Substitutions in a minibinder against a Nocardioides STAS domain-containing protein

The target was a STAS domain-containing protein from Nocardioides, modelled with the sequence: MEEPPFASVVDPATRTVTVTGGVWGFRDVEELDRAITTASTGLTQSITLDLTRAEFLPSLGIGTLLSLRRRMRLHGADLTVVAAPGTVAHRVLMITGVEVVESDG

The starting minibinder had the sequence: SNKRKKLLKKKLRKDLRRLKKFLRRLDSDSDDDDDDDDDDDDDFIRMRYRYFKKSGVFNRRMIRALIKAIKEILEELEEEEEEQ

The two are predicted to dock like this:
Amino acid sequence: MEEPPFASVVDPATRTVTVTGGVWGFRDVEELDRAITTASTGLTQSITLDLTRAEFLPSLGIGTLLSLRRRMRLHGADLTVVAAPGTVAHRVLMITGVEVVESDG
Amino acid sequence: SNKRKKLLKKKLRKDLRRLKKFLRRLDSDSDDDDDDDDDDDDDFIRMRYRYFKKSGVFNRRMIRALIKAIKEILEELEEEEEEQ
């Protein structure tokens, strides 16, 4: 069985990017980077990344999110990450010092 | 869900192997790594890790913390299977 491909939706009213597919490999992380960059208007506007539906986030993804957040902060913007307690993605995010908002639904 | 747990373990083990290898390379300062037994994608991922390290988002402490977390998650997934 194949991994679900990356997919996301953007809610412009809340400036939220919600990952609805998977973040399993290198190409998925590239797509995630692109989605964040587009939604934040080139990293100049604050956005929320909703990972509550994602089961996994590879270490490549962690590095990418940290790099994006740092670059956003240079413009006075920030990246807020929402994750579901009990998921692998949430657990690895917690150790990185990325601000994580928990959502249990 | 048994298929999902198997996929999670597979990806976690691969991530763990890549992080451990990268950490050892930081200590040796070697550029002669070959992909003798590794995936071709490892070169691209290694270059991304190297970029993260140079930019300051990845350091030895972070990499060790990720390794520890991944090992703990793998252990928990194995324990869940035994309790069923």

All structures and binding effects described here were predicted by computation rather than measured in the laboratory.

The first design combined F52->N and I73->L. F52, in binder helix 2, lay against target L60, G63 and T64, and I73, in helix 3, against target V88 and R91. The pair was predicted to impair binding severely, and the starting design remained the incumbent, the best so far. N52 made no stable contact and L73 reached only R91, suggesting a costly loss of nonpolar packing.

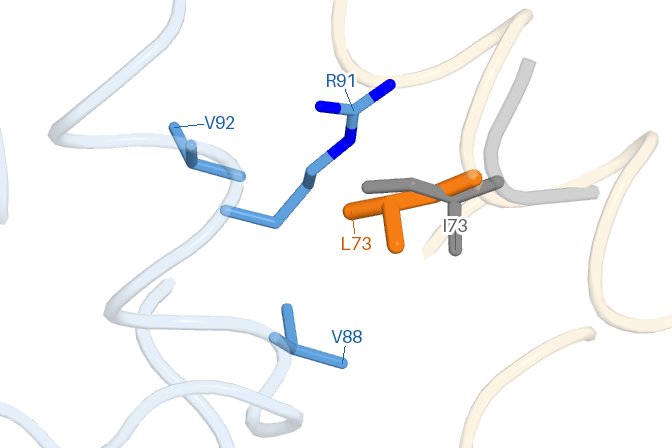
I73->L near target V88, R91 and V92, with the old side chain gray, the new one orange and target residues blue. Here and below, any dashes link polar atoms that lie close in one sampled model; the text counts only contacts that most of the models share.

Consider next D15->N and R48->M. D15, in binder helix 1, hydrogen-bonded to the backbone and side chain of target S59, while R48, in helix 2, touched target L60. Predicted affinity fell far below the incumbent's. Both replacements kept those contacts, but packing around L60 shifted from binder Y49 and F52 to F44, M47 and Y51. This rearrangement or either lost charge may have been responsible.

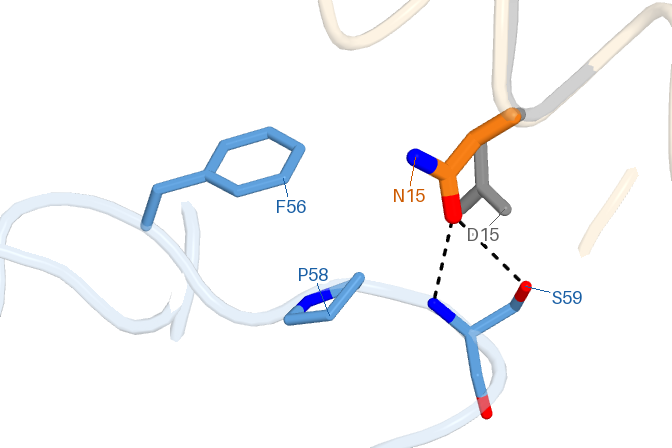
D15->N beside target F56, P58 and S59.

F52->H and L66->P replaced the ring on target L60, G63 and T64 and a helix 3 leucine touching target I95 and T96. Together they seemed to strongly disfavor complex formation. No reliable bound arrangement emerged. Proline may have disrupted the helix, and histidine may have been too polar for the patch.

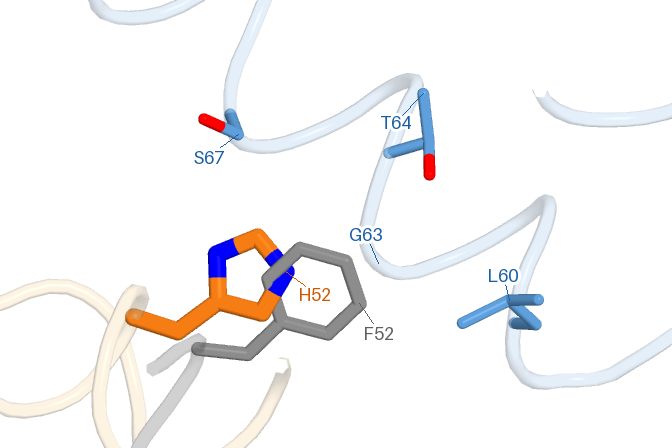
F52->H near target L60, G63, T64 and S67, with the variant superposed on the earlier design's pose.

R4->N and K11->D altered helix 1, where R4 formed a salt bridge with target E55, and K11 formed one with target E3 while lying along target W24 and F56. These substitutions were predicted to weaken binding greatly. The binder could not be placed with confidence, plausibly because two positive charges were removed and a negative one added opposite acidic residues.

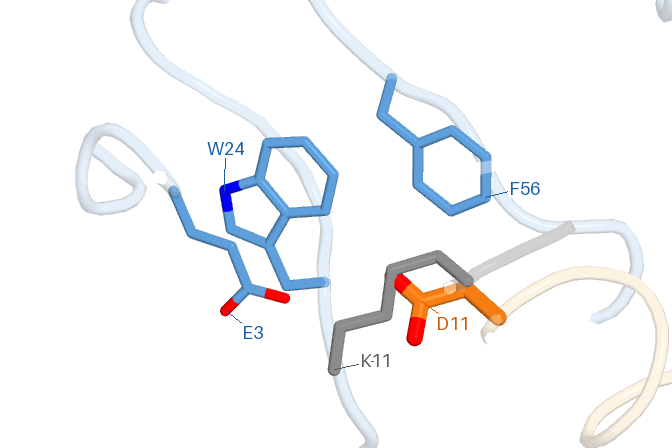
K11->D beside target E3, W24 and F56.

I45->Y enlarged a helix 2 residue that only grazed target L60. Predicted affinity was neither appreciably raised nor lowered, and the substitution was not kept. Y45 contacted target F26 and L60 and hydrogen-bonded to the F26 backbone, but these additions brought no evident advantage.

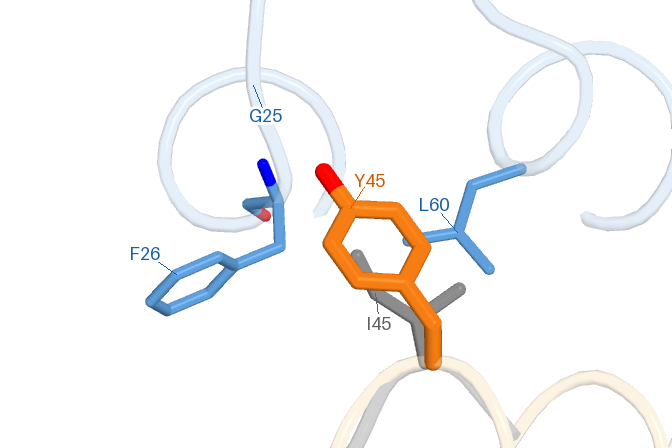
I45->Y near target G25, F26 and L60.

K11->H, replacing the lysine against target E3, W24 and F56, seemed to leave complex formation unaffected. H11 retained all three partners, now hydrogen-bonding to E3, and binder K10 took over the salt bridge, which may have compensated for the lysine.

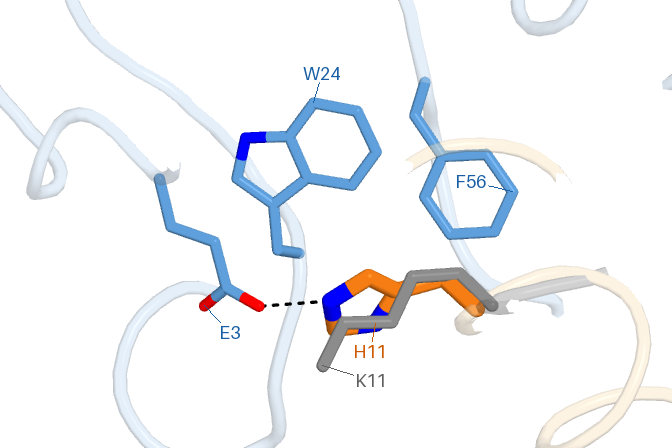
K11->H beside target E3, W24 and F56.

L12->I, at a helix 1 position resting on target F56, made little difference to predicted binding. Isoleucine met the same ring, so either aliphatic shape apparently served.

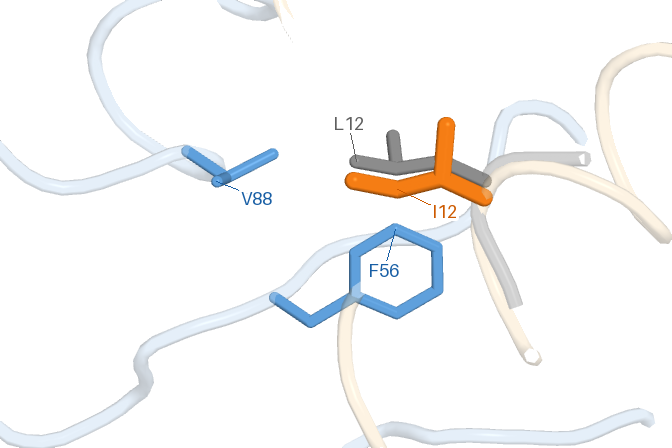
L12->I near target F56 and V88.

Consider F58->Q, in the loop between binder helices 2 and 3, where phenylalanine covered target G63. Relative to the incumbent, predicted affinity was sharply lowered. Q58 held no lasting contact, binder F52 lost target T64, and binder V57 lost target L66. A polar side chain here may have loosened the surrounding hydrophobic cluster.

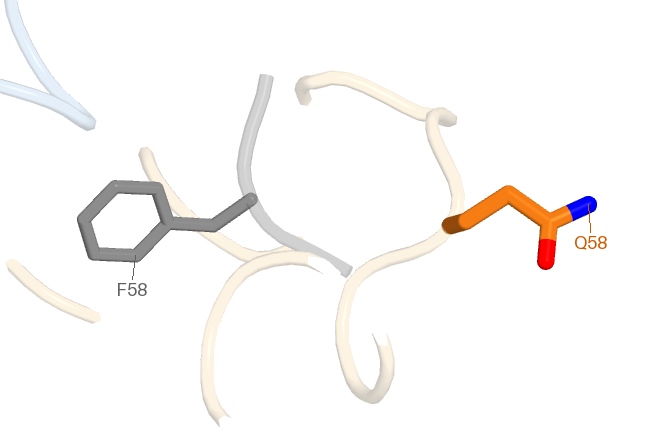
F58->Q, with the old binder superposed on the new pose and no target residue near enough to draw.

F58->I exchanged the same ring over target G63 for a branched aliphatic group, and seemed to leave complex formation essentially unchanged. I58 preserved the contact. Set beside glutamine, this suggested that the position needed hydrophobicity rather than aromaticity.

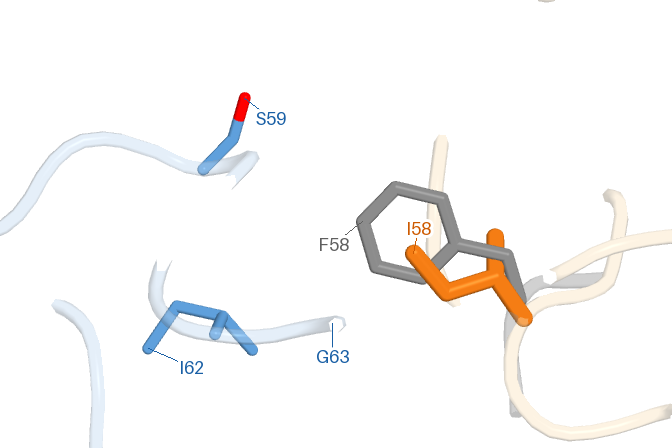
F58->I near target S59, I62 and G63.

M62->L changed a helix 3 residue adjoining target T96. It was predicted to improve binding, and this design became the incumbent. L62 touched target I95 as well as T96, and binder Y49 gained a contact with target S59. Leucine, branched and less flexible than methionine, may have fitted this surface at a smaller entropic cost.

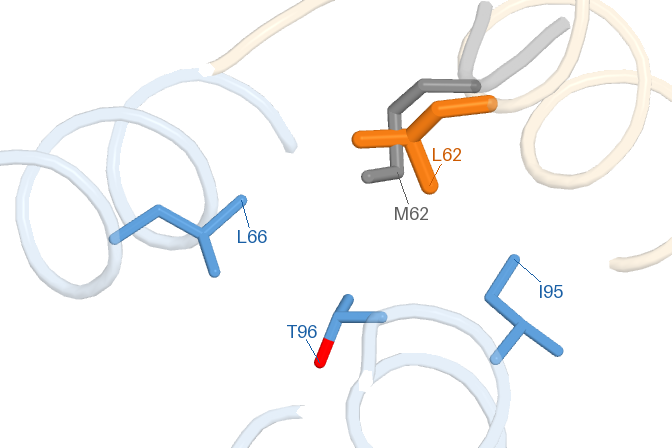
M62->L beside target L66, I95 and T96.

L7->F and A65->R were made on that background. L7, in helix 1, lay against target E3 and W24, whereas A65, in helix 3, scarcely reached target I95. Computed affinity stayed level with the incumbent's. F7 kept the same partners, and R65 lay on I95 and hydrogen-bonded to its backbone, a gain perhaps offset by the cost of ordering a long side chain.

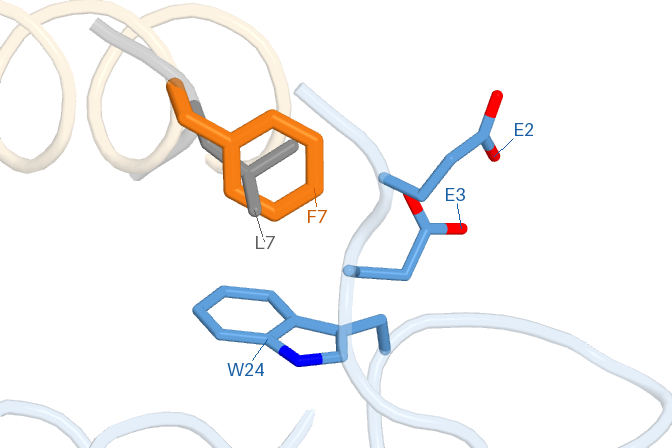
L7->F near target E2, E3 and W24.

K11->D and I73->W replaced the lysine paired with target E3 and the isoleucine on target V88 and R91. Relative to the incumbent, they seemed to disfavor complex formation heavily, and no dependable complex was obtained. Tryptophan may have been too bulky, and the similar fate of both D11 designs was consistent with repulsion from E3, although neither substitution was tested alone.

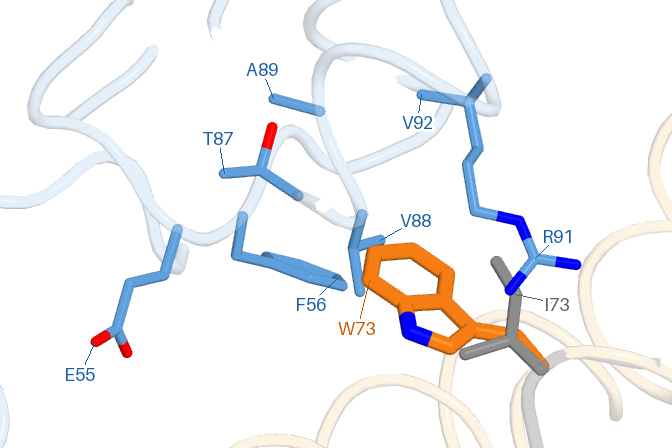
I73->W near target F56, V88, R91 and V92, with the variant superposed on the earlier design's pose.

S55->A and V57->I affected the end of helix 2, where the S55 backbone hydrogen-bonded to target R70, and the following loop, where V57 touched target L66. They had no appreciable effect on predicted binding. Alanine kept the bond, which required no side chain, and I57 spread across target G63, L66, S67 and R70 without apparent benefit.

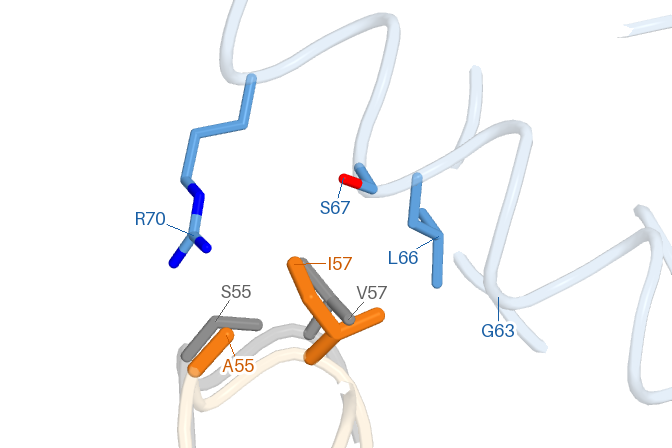
V57->I and S55->A beside target G63, L66, S67 and R70.

Consider R48->W and F52->Y. Both original residues contacted target L60, and F52 also covered target G63 and T64. Predicted affinity was lowered relative to the incumbent. W48 stayed on L60, but Y52 had no persistent contact, and binder S55 lost its bond to target R70. The added hydroxyl may have been hard to bury, though tryptophan could also have displaced the helix.

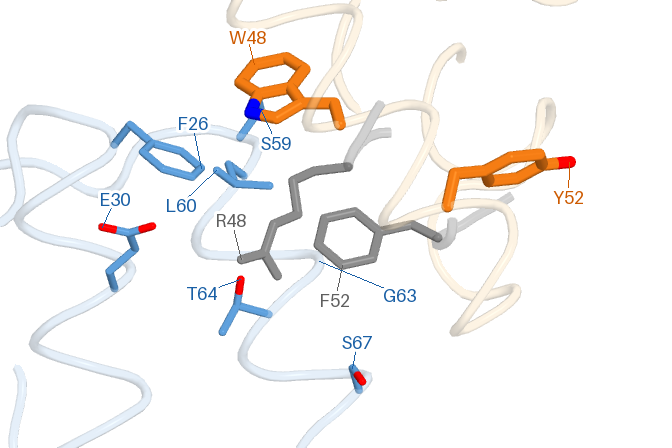
R48->W and F52->Y near target F26, E30, L60, G63 and T64.

L19->H, at a helix 1 position touching target S59, seemed neither to favor nor to disfavor complex formation. H19 kept the contact and added a hydrogen bond to S59, which may only have repaid the cost of removing water from the polar ring.

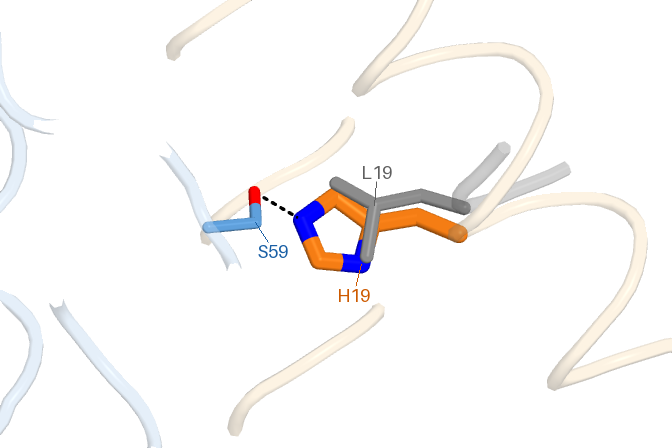
L19->H beside target S59.

K11->Y and F44->L replaced the lysine on target E3, W24 and F56 and a helix 2 phenylalanine that just brushed target F26. They were predicted to improve binding, and joined L62 in a new incumbent. Y11 hydrogen-bonded to E3 and lay against W24 and F56, binder L44 and I45 settled on F26, and binder S55 gained a further bond to target R70. Tyrosine plausibly suited a site both aromatic and acidic, but its contribution could not be separated from that of leucine.

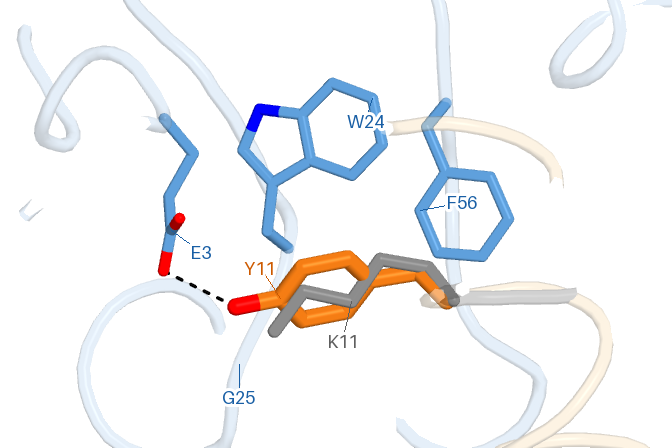
K11->Y beside target E3, W24, G25 and F56.

R4->M and V57->I changed the arginine paired with target E55 and the loop valine, which now touched target G63, L66 and S67. Relative to the incumbent, expected affinity was about the same. M4 rested on target W24 and E55, and I57 extended to target R70, so added packing may have balanced the lost salt bridge.

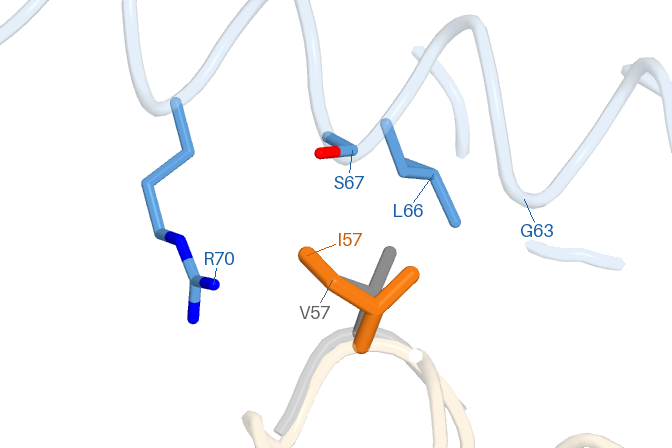
V57->I near target G63, L66, S67 and R70.

F22->L altered a helix 1 residue without stable target contact, while S55->A removed a hydroxyl that now bonded to target R70. Together they seemed to disfavor complex formation. L22 likewise made no stable contact, and A55 kept only the backbone bond. Alanine had been tolerated alongside I57 before the hydroxyl bond appeared, so losing that bond may have mattered here, or L22 may have disturbed the binder's own packing.

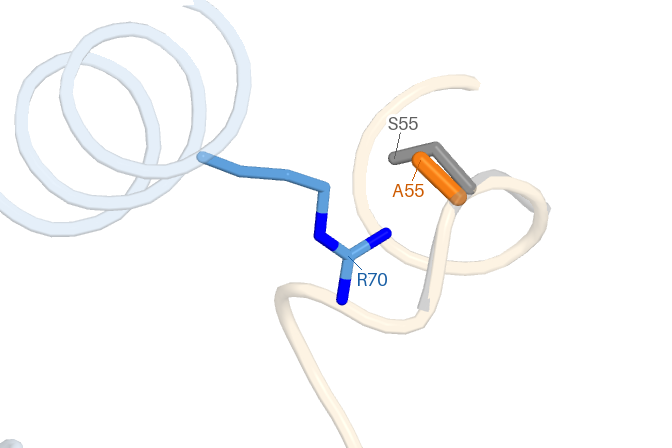
S55->A beside target R70.

The best design overall carried K11->Y, F44->L and M62->L, and was predicted to bind better than the start, with a confidently modelled interface. Its sequence was: SNKRKKLLKKYLRKDLRRLKKFLRRLDSDSDDDDDDDDDDDDDLIRMRYRYFKKSGVFNRRLIRALIKAIKEILEELEEEEEEQ

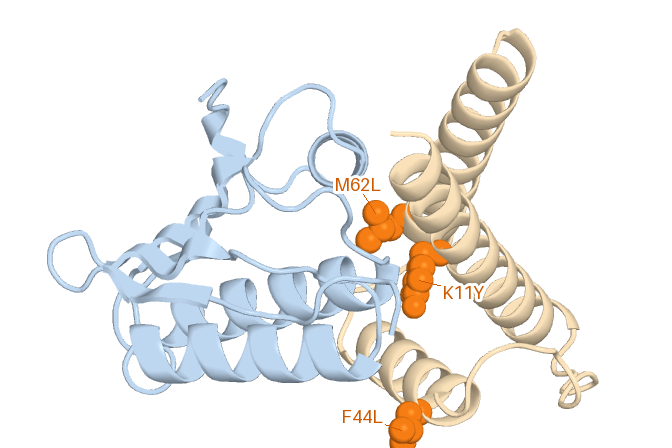
The final complex, with the target pale blue, the binder pale orange and the side chains changed by K11->Y, F44->L and M62->L as orange spheres.

Taken together, the predictions favored hydrophobic cover for the target helix bearing L60, G63 and T64, supplied by phenylalanine at binder position 52 and phenylalanine or isoleucine at 58. They preferred leucine to methionine at binder position 62, against target T96. They also favored the combination of binder Y11, facing target E3, W24 and F56, and L44, facing target F26. The best design retained hydrogen bonds from binder D15 to target S59 and from binder S55 to target R70, and kept binder I73 on target V88 and R91. Binder positions 4, 7, 12, 19, 45, 57 and 65 each tolerated an alternative, and extra contacts there did not raise predicted affinity.

The clearest thing to avoid was polar glutamine at binder position 58. On the less direct evidence of paired substitutions, the predictions also disfavored more polar residues at 52, aspartate at 11, proline within helix 3, and the joint removal of the charges at 15 and 48.